Swapping side chains on a nanobody against a bacterial plasmid stabilization system protein

The target was a bacterial plasmid stabilization system protein, or possibly one domain of it: MKSIIIHEDAEAELWHAVDFYEDKVPGLGLDFEKSIRIALSSVQEAPKRWPKSKNGARRLLLDRFPFAIFYIEYTDFIWVIAFAHTSRKPFYWKKRIF

The starting binder was this nanobody, numbered sequentially rather than by an antibody scheme: EVQLVESGGGLVQAGGSLRLFCAASGFRIRLTPMAWLRQAPGKRREWVALIGFLGNTNYADSVKDRFTISRDNAKNTVSLQMNSLKPEDTAIYFCARISNPSRALWGQGTQVTVSS

Predicted structure:
């Protein structure tokens, strides 16, 4: 299975969202993080399962939270470029790509 | 500001053990892929151990079953337990954060010297 690498800006988005949910309800941030771990494990198992956008990034929409994971599959690794709230402007992460 | 500081190196006799530490600041290591690399004098830097986003570990064949990478989320540190050390393990050991396929961020390193 290919290694997962997380863009530094996506990492920041992840931890901001975890902190946000934990501040709303104790334990909710942990639930969010668990959903992300499960989703990324599924991406690692089947990286081509989710639809590819015009910019080449694939989008996985979480079940319980209004977030999508954007990632690109390369030959040797999977690059996660965003953990995006569904209300965010489409393709706001575009400049993170090489 | 993102920084990595390695420590725990030193002089040890062959067959001995050392534990290296990497203190991270400016980011949280819990979900971040982290690696140890090493460089002996006059040789290329080589990877040693990797701990992935989901906690999976990988090792270079030369250190497999002797070295163990782990992380301590509470202290925001990554460590490398090195057992059954050999003179061939003598090198500067670097901790690395893997967040960009074009480059990795690493610290200044810690010297490990294994004597016969």
């Amino acid at each position: 299975m290919k290694s997962i690498i997380i863009h530094e800006d996506a990492e920041a988005e992840l931890w901001h969202a975890v902190d946000f949910y934990e501040d709303k309800v104790p334990g909710l941030g942990l639930d969010f993080e668990k959903s992300i771990r499960i989703a990324l494990s599924s991406v690692q198992e089947a990286p081509k399962r989710w639809p590819k956008s015009k910019n080449g990034a694939r989008r996985l929409l979480l079940d319980r939270f209004p977030f999508a994971i954007f990632y690109i599959e390369y030959t040797d690794f999977i690059w996660v470029i965003a953990f995006a709230h569904t209300s965010r402007k489409p393709f706001y992460w575009k400049k993170r790509i090489f | 500001e993102v920084q990595l500081v390695e420590s725990g190196g030193g002089l040890v006799q062959a067959g001995g053990s050392l534990r290296l530490f990497c203190a991270a600041s400016g980011f949280r290591i819990r979900l971040t892929p982290m690696a140890w690399l090493r460089q002996a004098p006059g040789k290329r830097r080589e990877w040693v151990a990797l701990i992935g986003f989901l906690g999976n570990t990988n090792y270079a064949d030369s250190v497999k079953d002797r070295f163990t990478i782990s992380r301590d989320n509470a202290k925001n540190t990554v460590s490398l337990q090195m057992n059954s050390l050999k003179p061939e393990d003598t090198a500067i050991y670097f901790c690395a954060r893997i967040s960009n396929p074009s480059r990795a961020l690493w610290g200044q390193g810690t010297q490990v010297t294994v004597s016969s």

Every structure and outcome here was computed, and none was measured in an experiment.

After S99T, in the binder's CDR3, the predicted affinity was higher. Serine had made a backbone hydrogen bond to the target's W79. Threonine kept it, packed against the target's H7 and E8, and hydrogen-bonded to E8. Its extra methyl group may have helped seat the hydroxyl. This variant became the running best.

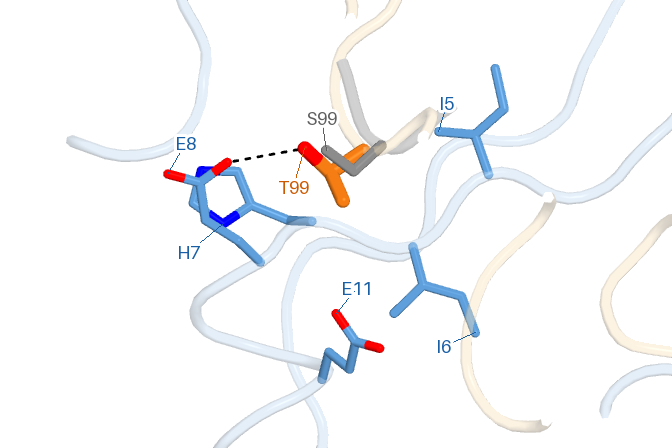
S99T beside target H7, E8 and E11, with the old side chain gray, the new one orange and target residues blue. In every panel, a dashed line is a polar contact in that particular model; the description keeps to bonds found in a majority of the models.

A change was then made to the binder's CDR1: R30S+P33A. The predicted outcome for binding was an improvement. R30 gave up a salt bridge to the target's E33, but it had also started near the target's R37, so serine may have relieved a repulsion. At binder position 33, alanine packed on the target's I5, which proline had only grazed. Neither swap could be credited alone, and both were carried forward.

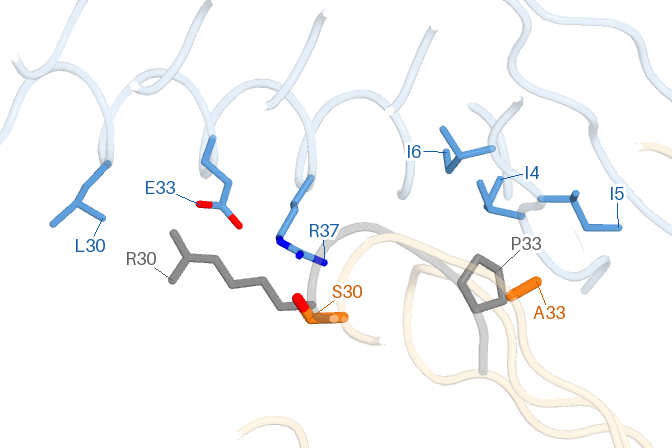
R30S+P33A with target I5, E33 and R37.

Should N56E be made in CDR2, the model said, recognition of the target would improve. Asparagine had hydrogen-bonded to the target's Q44. The longer glutamate did too, while also packing on the target's S3 and hydrogen-bonding to the backbone of I4. Those additions were a possible explanation, though not a proven one. E56 joined the running best.

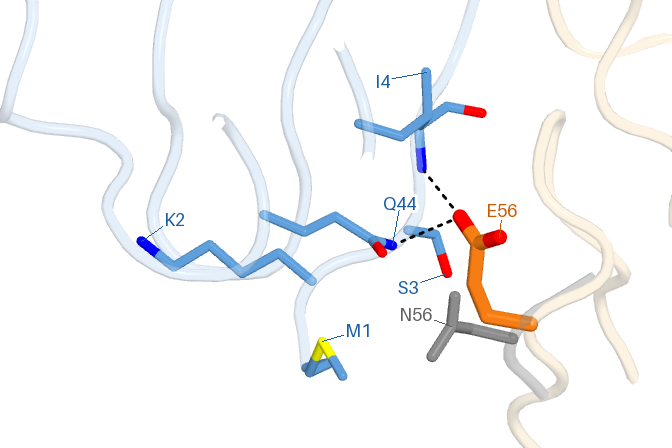
N56E with target S3, I4 and Q44.

Here was the call for F53V, also in CDR2: predicted binding was up. Phenylalanine had touched the target's I4, I6, L14, I36, R37 and L40, whereas valine packed on just I4 and I6. That loss hardly explained a gain. Perhaps the smaller side chain let CDR1 settle, since the binder's L31 gained packing on target R37 and its T32 gained a hydrogen bond to target E11. The swap was kept.

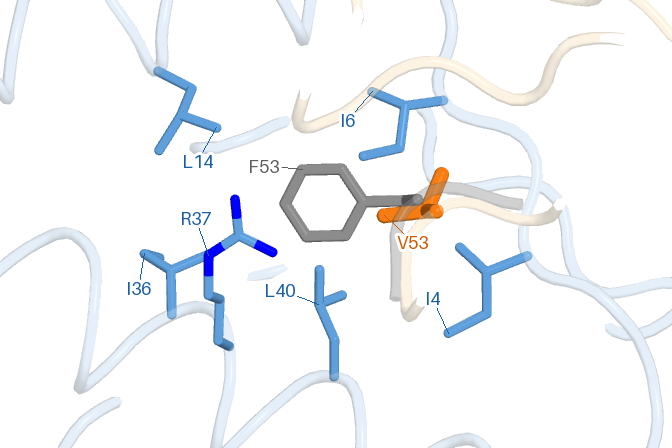
F53V among target I4, I6, L14, I36, R37 and L40.

For E56T, the computed change in binding was essentially none. Threonine held the hydrogen bond to the target's Q44 but lost the contacts with S3 and I4. That left it with much the same contacts as the original asparagine, so contacts alone did not explain the preferences here. The running best kept E56.

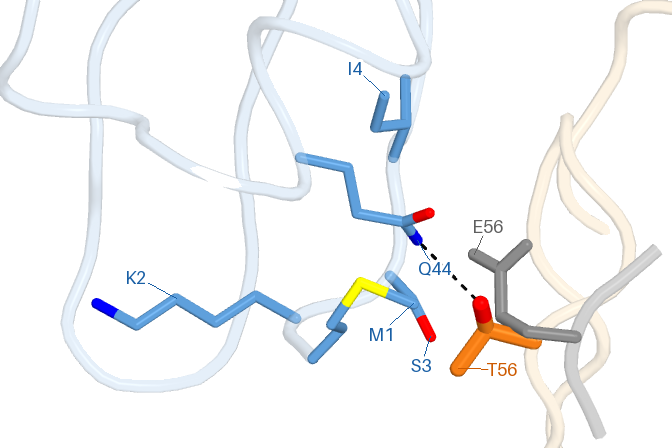
E56T with target S3, I4 and Q44.

After L54A+R97D, the predicted affinity was far lower, and the complex could no longer be modelled with confidence. In CDR2, L54 had covered the target's I4, L40, S41 and Q44, a span too wide for alanine. In CDR3, R97 had formed a salt bridge with the target's E11, which aspartate would be expected to repel. Either swap could have done the damage, and both were dropped.

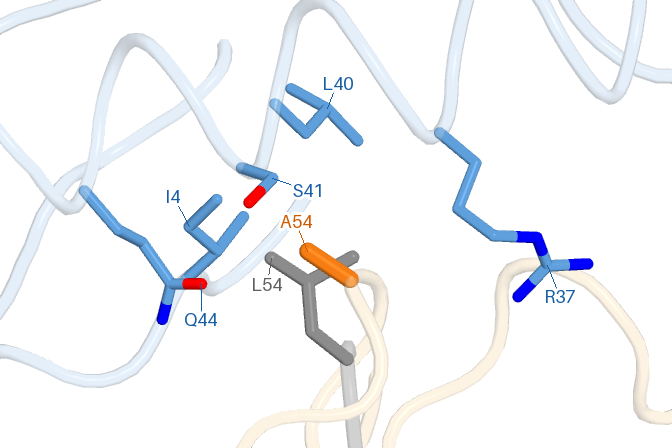
L54A with target I4, L40, S41 and Q44.

The binder next received L31R, in CDR1. The predicted outcome for binding was a steep decline. Leucine had packed on the target's L14, W15 and R37. Arginine kept only W15 and formed a salt bridge with target E33, while the binder's T32 lost its hold on target E11. The new ion pair apparently could not pay for putting a charge on a largely hydrophobic patch. L31 stayed.

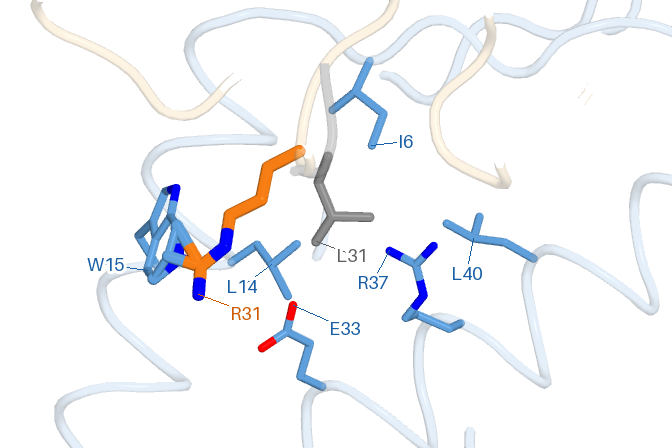
L31R with target L14, W15, E33 and R37.

Should L54F+N100Q be made, recognition was predicted to continue about unaltered. Phenylalanine covered the same target residues as leucine had. In CDR3, glutamine kept asparagine's packing on target W79 and added contact with H7 and a hydrogen bond to E8, while the binder's E56 lost its bond to target Q44. The swaps may each have been neutral, or may have cancelled. Neither was adopted.

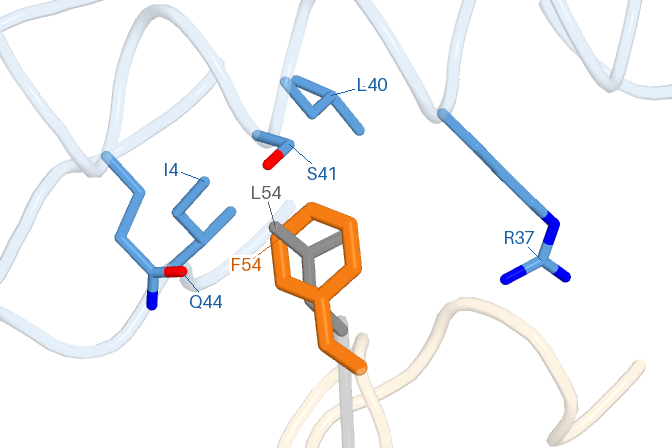
L54F with target I4, L40, S41 and Q44.

The call for L54Y was that predicted binding was sharply down. Tyrosine still packed on the target's L40, S41 and Q44, and it hydrogen-bonded to the backbone of R37 and S41, but it lost leucine's contact with I4. Phenylalanine had kept that contact in the previous variant, so the hydroxyl was a likelier culprit than the ring, perhaps drawing the side chain away from I4. The running best retained leucine.

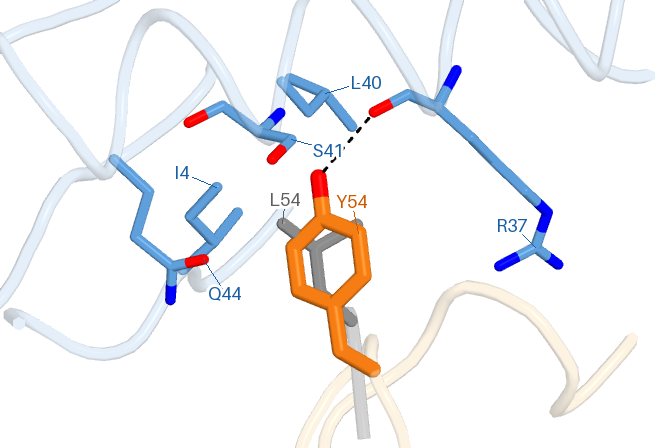
L54Y with target I4, R37, L40 and S41.

For T99L, the computed change in binding was a large decrease. Threonine's hydrogen bonds to the target's E8 and W79 disappeared, and leucine only brushed the surface. The binder's P101 also left target W79, and it and N100 now touched target F98. A larger side chain with no hydroxyl seemed to displace CDR3. The swap was discarded.

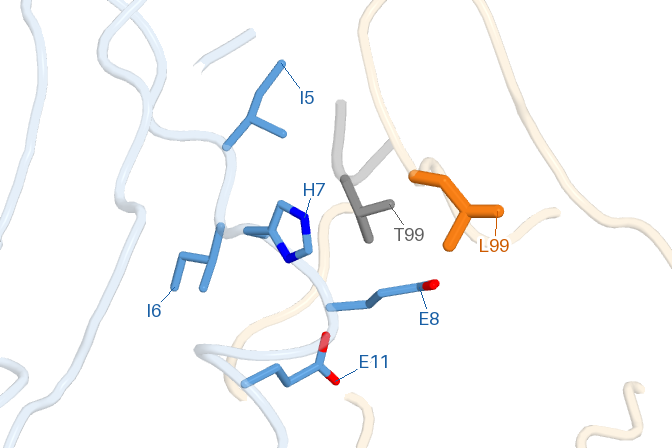
T99L with target I5, H7 and E8.

After L31F+N100G, the predicted affinity was higher. Phenylalanine kept leucine's contacts with the target's L14, W15 and R37 and extended to I6, E33 and I36, as a broad ring on a hydrophobic patch might. Glycine gave up most of asparagine's contact with target W79, while the binder's R103 gained packing on target H7 and W79. The gain could not be divided between the swaps, and together they made the new running best.

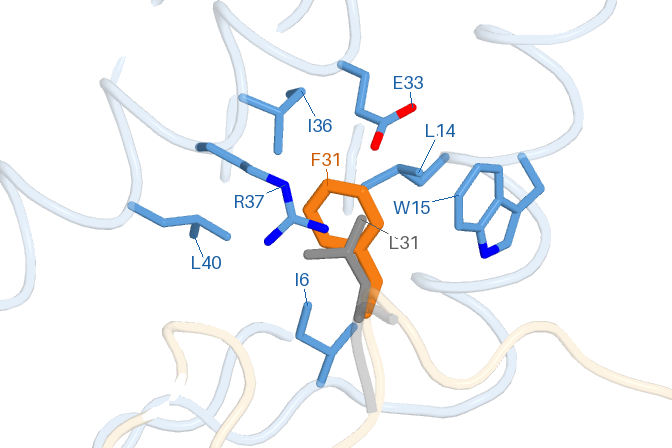
L31F among target I6, L14, W15, E33, I36 and R37.

Another change was made in CDR1: R28F. The predicted outcome for binding was no real change. Arginine had packed on the target's W15 and formed a salt bridge with D19, and phenylalanine kept only the packing. That bridge had already come and gone in earlier variants, suggesting it contributed little. R28 remained.

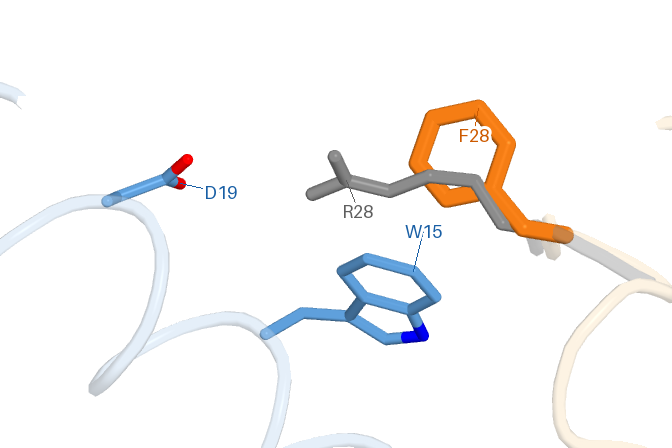
R28F with target W15 and D19.

Should A33K be made, the model said, recognition would stay about the same. Lysine kept alanine's packing on the target's I5 and added a hydrogen bond to S3. However, the binder's V53 and L54 lost contacts with target I4, and its E56 lost packing on S3. The gain and the losses may have balanced, and alanine stayed.

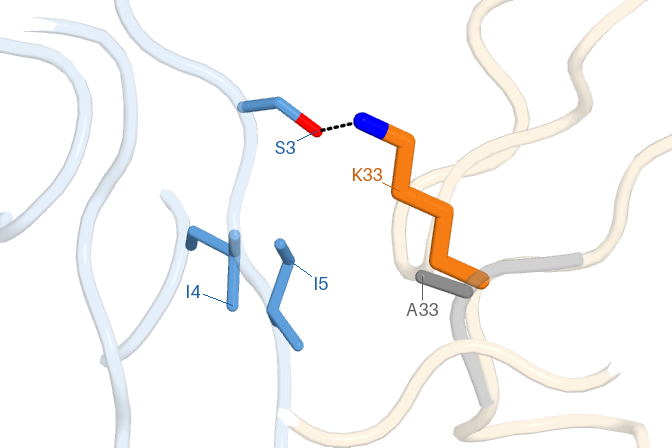
A33K with target S3, I4 and I5.

Here was the call for T99M+P101Y, both in CDR3: predicted binding was far down. Methionine lost threonine's hydrogen bonds and made only glancing contacts. Proline had nestled against the target's Y74, F77 and W79, whereas tyrosine touched F77 and F98. The pattern at 99 recalled T99L, although the tyrosine could have contributed too. Both swaps were rejected.

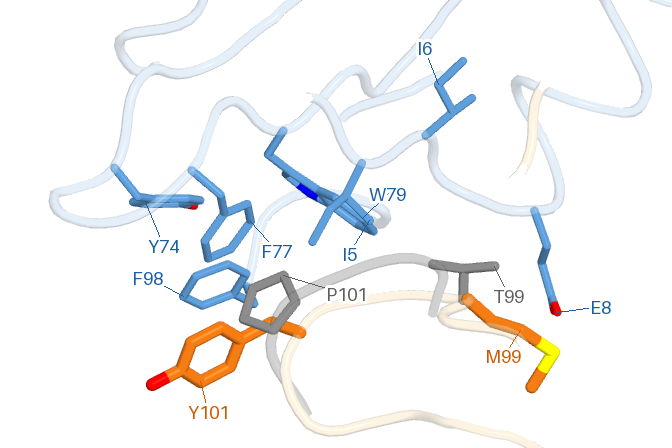
T99M+P101Y with target E8, Y74, F77, W79 and F98.

For R28I, the computed change in binding was negligible. Like phenylalanine, isoleucine packed on the target's W15 without arginine's salt bridge to D19. Three quite different side chains had now done about equally well, so simple contact with W15 seemed sufficient. The running best was unchanged.

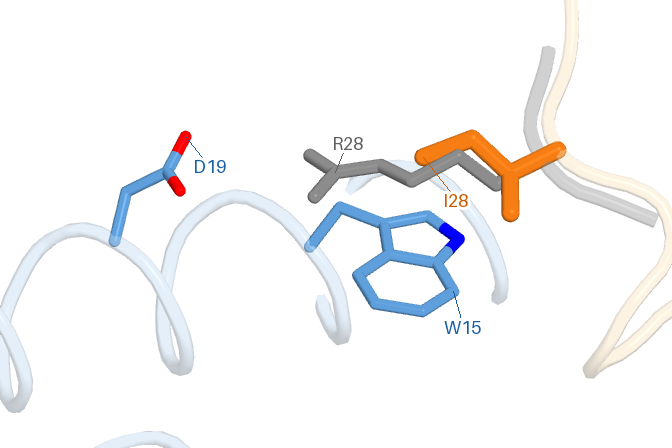
R28I with target W15 and D19.

After V53L+T99I, the predicted affinity was much lower. Leucine still packed on the target's I4 and I6 but lacked the backbone-to-backbone hydrogen bond with I4 that valine made in the running best. Isoleucine, branched like threonine but without its hydroxyl, lost the bonds to target E8 and W79. That fitted the other nonpolar swaps at 99, though it did not clear L53. Neither was kept.

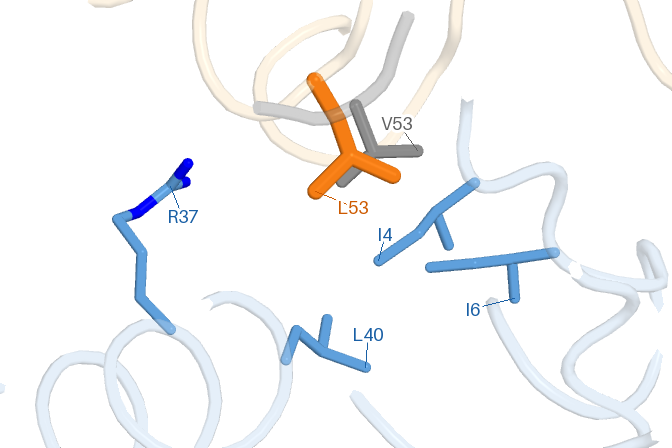
V53L with target I4, I6, R37 and L40.

The binder was also given S30P+V53D. The predicted outcome for binding was a large decline. Proline touched the target's W15 but lost serine's backbone hydrogen bond to R37. Aspartate lost valine's backbone bonds to target I4 and R37, and set a charge against the hydrophobic I4 and I6. Both swaps were plausible causes, and both were dropped.

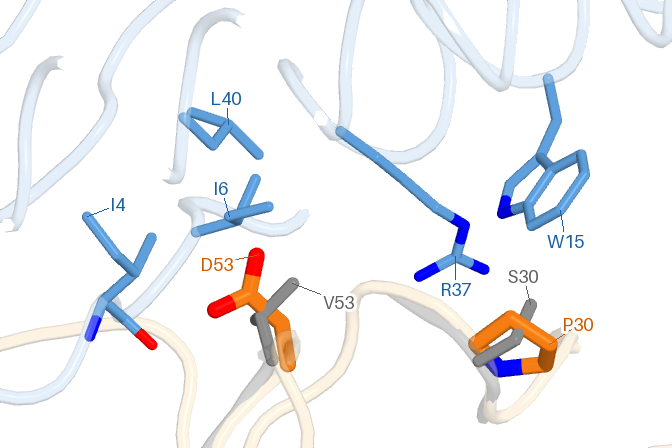
S30P+V53D with target I4, I6, W15 and R37.

The overall best was therefore the variant that emerged from L31F+N100G. It carried R30S+L31F+P33A+F53V+N56E+S99T+N100G, had a confidently modelled interface, and was predicted to bind far better than the start.

Its sequence was: EVQLVESGGGLVQAGGSLRLFCAASGFRISFTAMAWLRQAPGKRREWVALIGVLGETNYADSVKDRFTISRDNAKNTVSLQMNSLKPEDTAIYFCARITGPSRALWGQGTQVTVSS

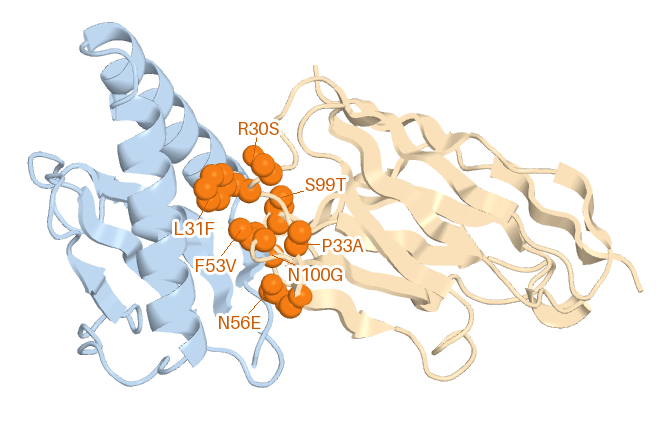
The whole final complex, with the target pale blue, the binder pale orange and the side chains that differ from the start as orange spheres.

So what did this target want from a binder? The predictions favored a hydrophobic core: phenylalanine at binder position 31 against target I6, L14, W15 and I36, a compact valine at 53 against I4 and I6, and leucine at 54 bridging I4 and L40. In CDR3 they favored threonine at 99, small and able to hydrogen-bond to target E8. Around it, the binder's R97 and R103 paired with target E11 and E8, and P101 lay against the aromatic Y74, F77 and W79, though none of those three binder residues was tested alone.

The edges were more forgiving. Binder position 28 accepted arginine, phenylalanine or isoleucine, 33 accepted alanine or lysine, and 56 accepted glutamate or threonine. Serine at 30 and glycine at 100, like the ring at 31, were favored only as parts of pairs. The predictions argued against arginine at 31, tyrosine at 54 and larger nonpolar residues at 99, and less certainly against an acid at 53 or 97. New hydrogen bonds or salt bridges did not rescue a variant that gave up packing in the core.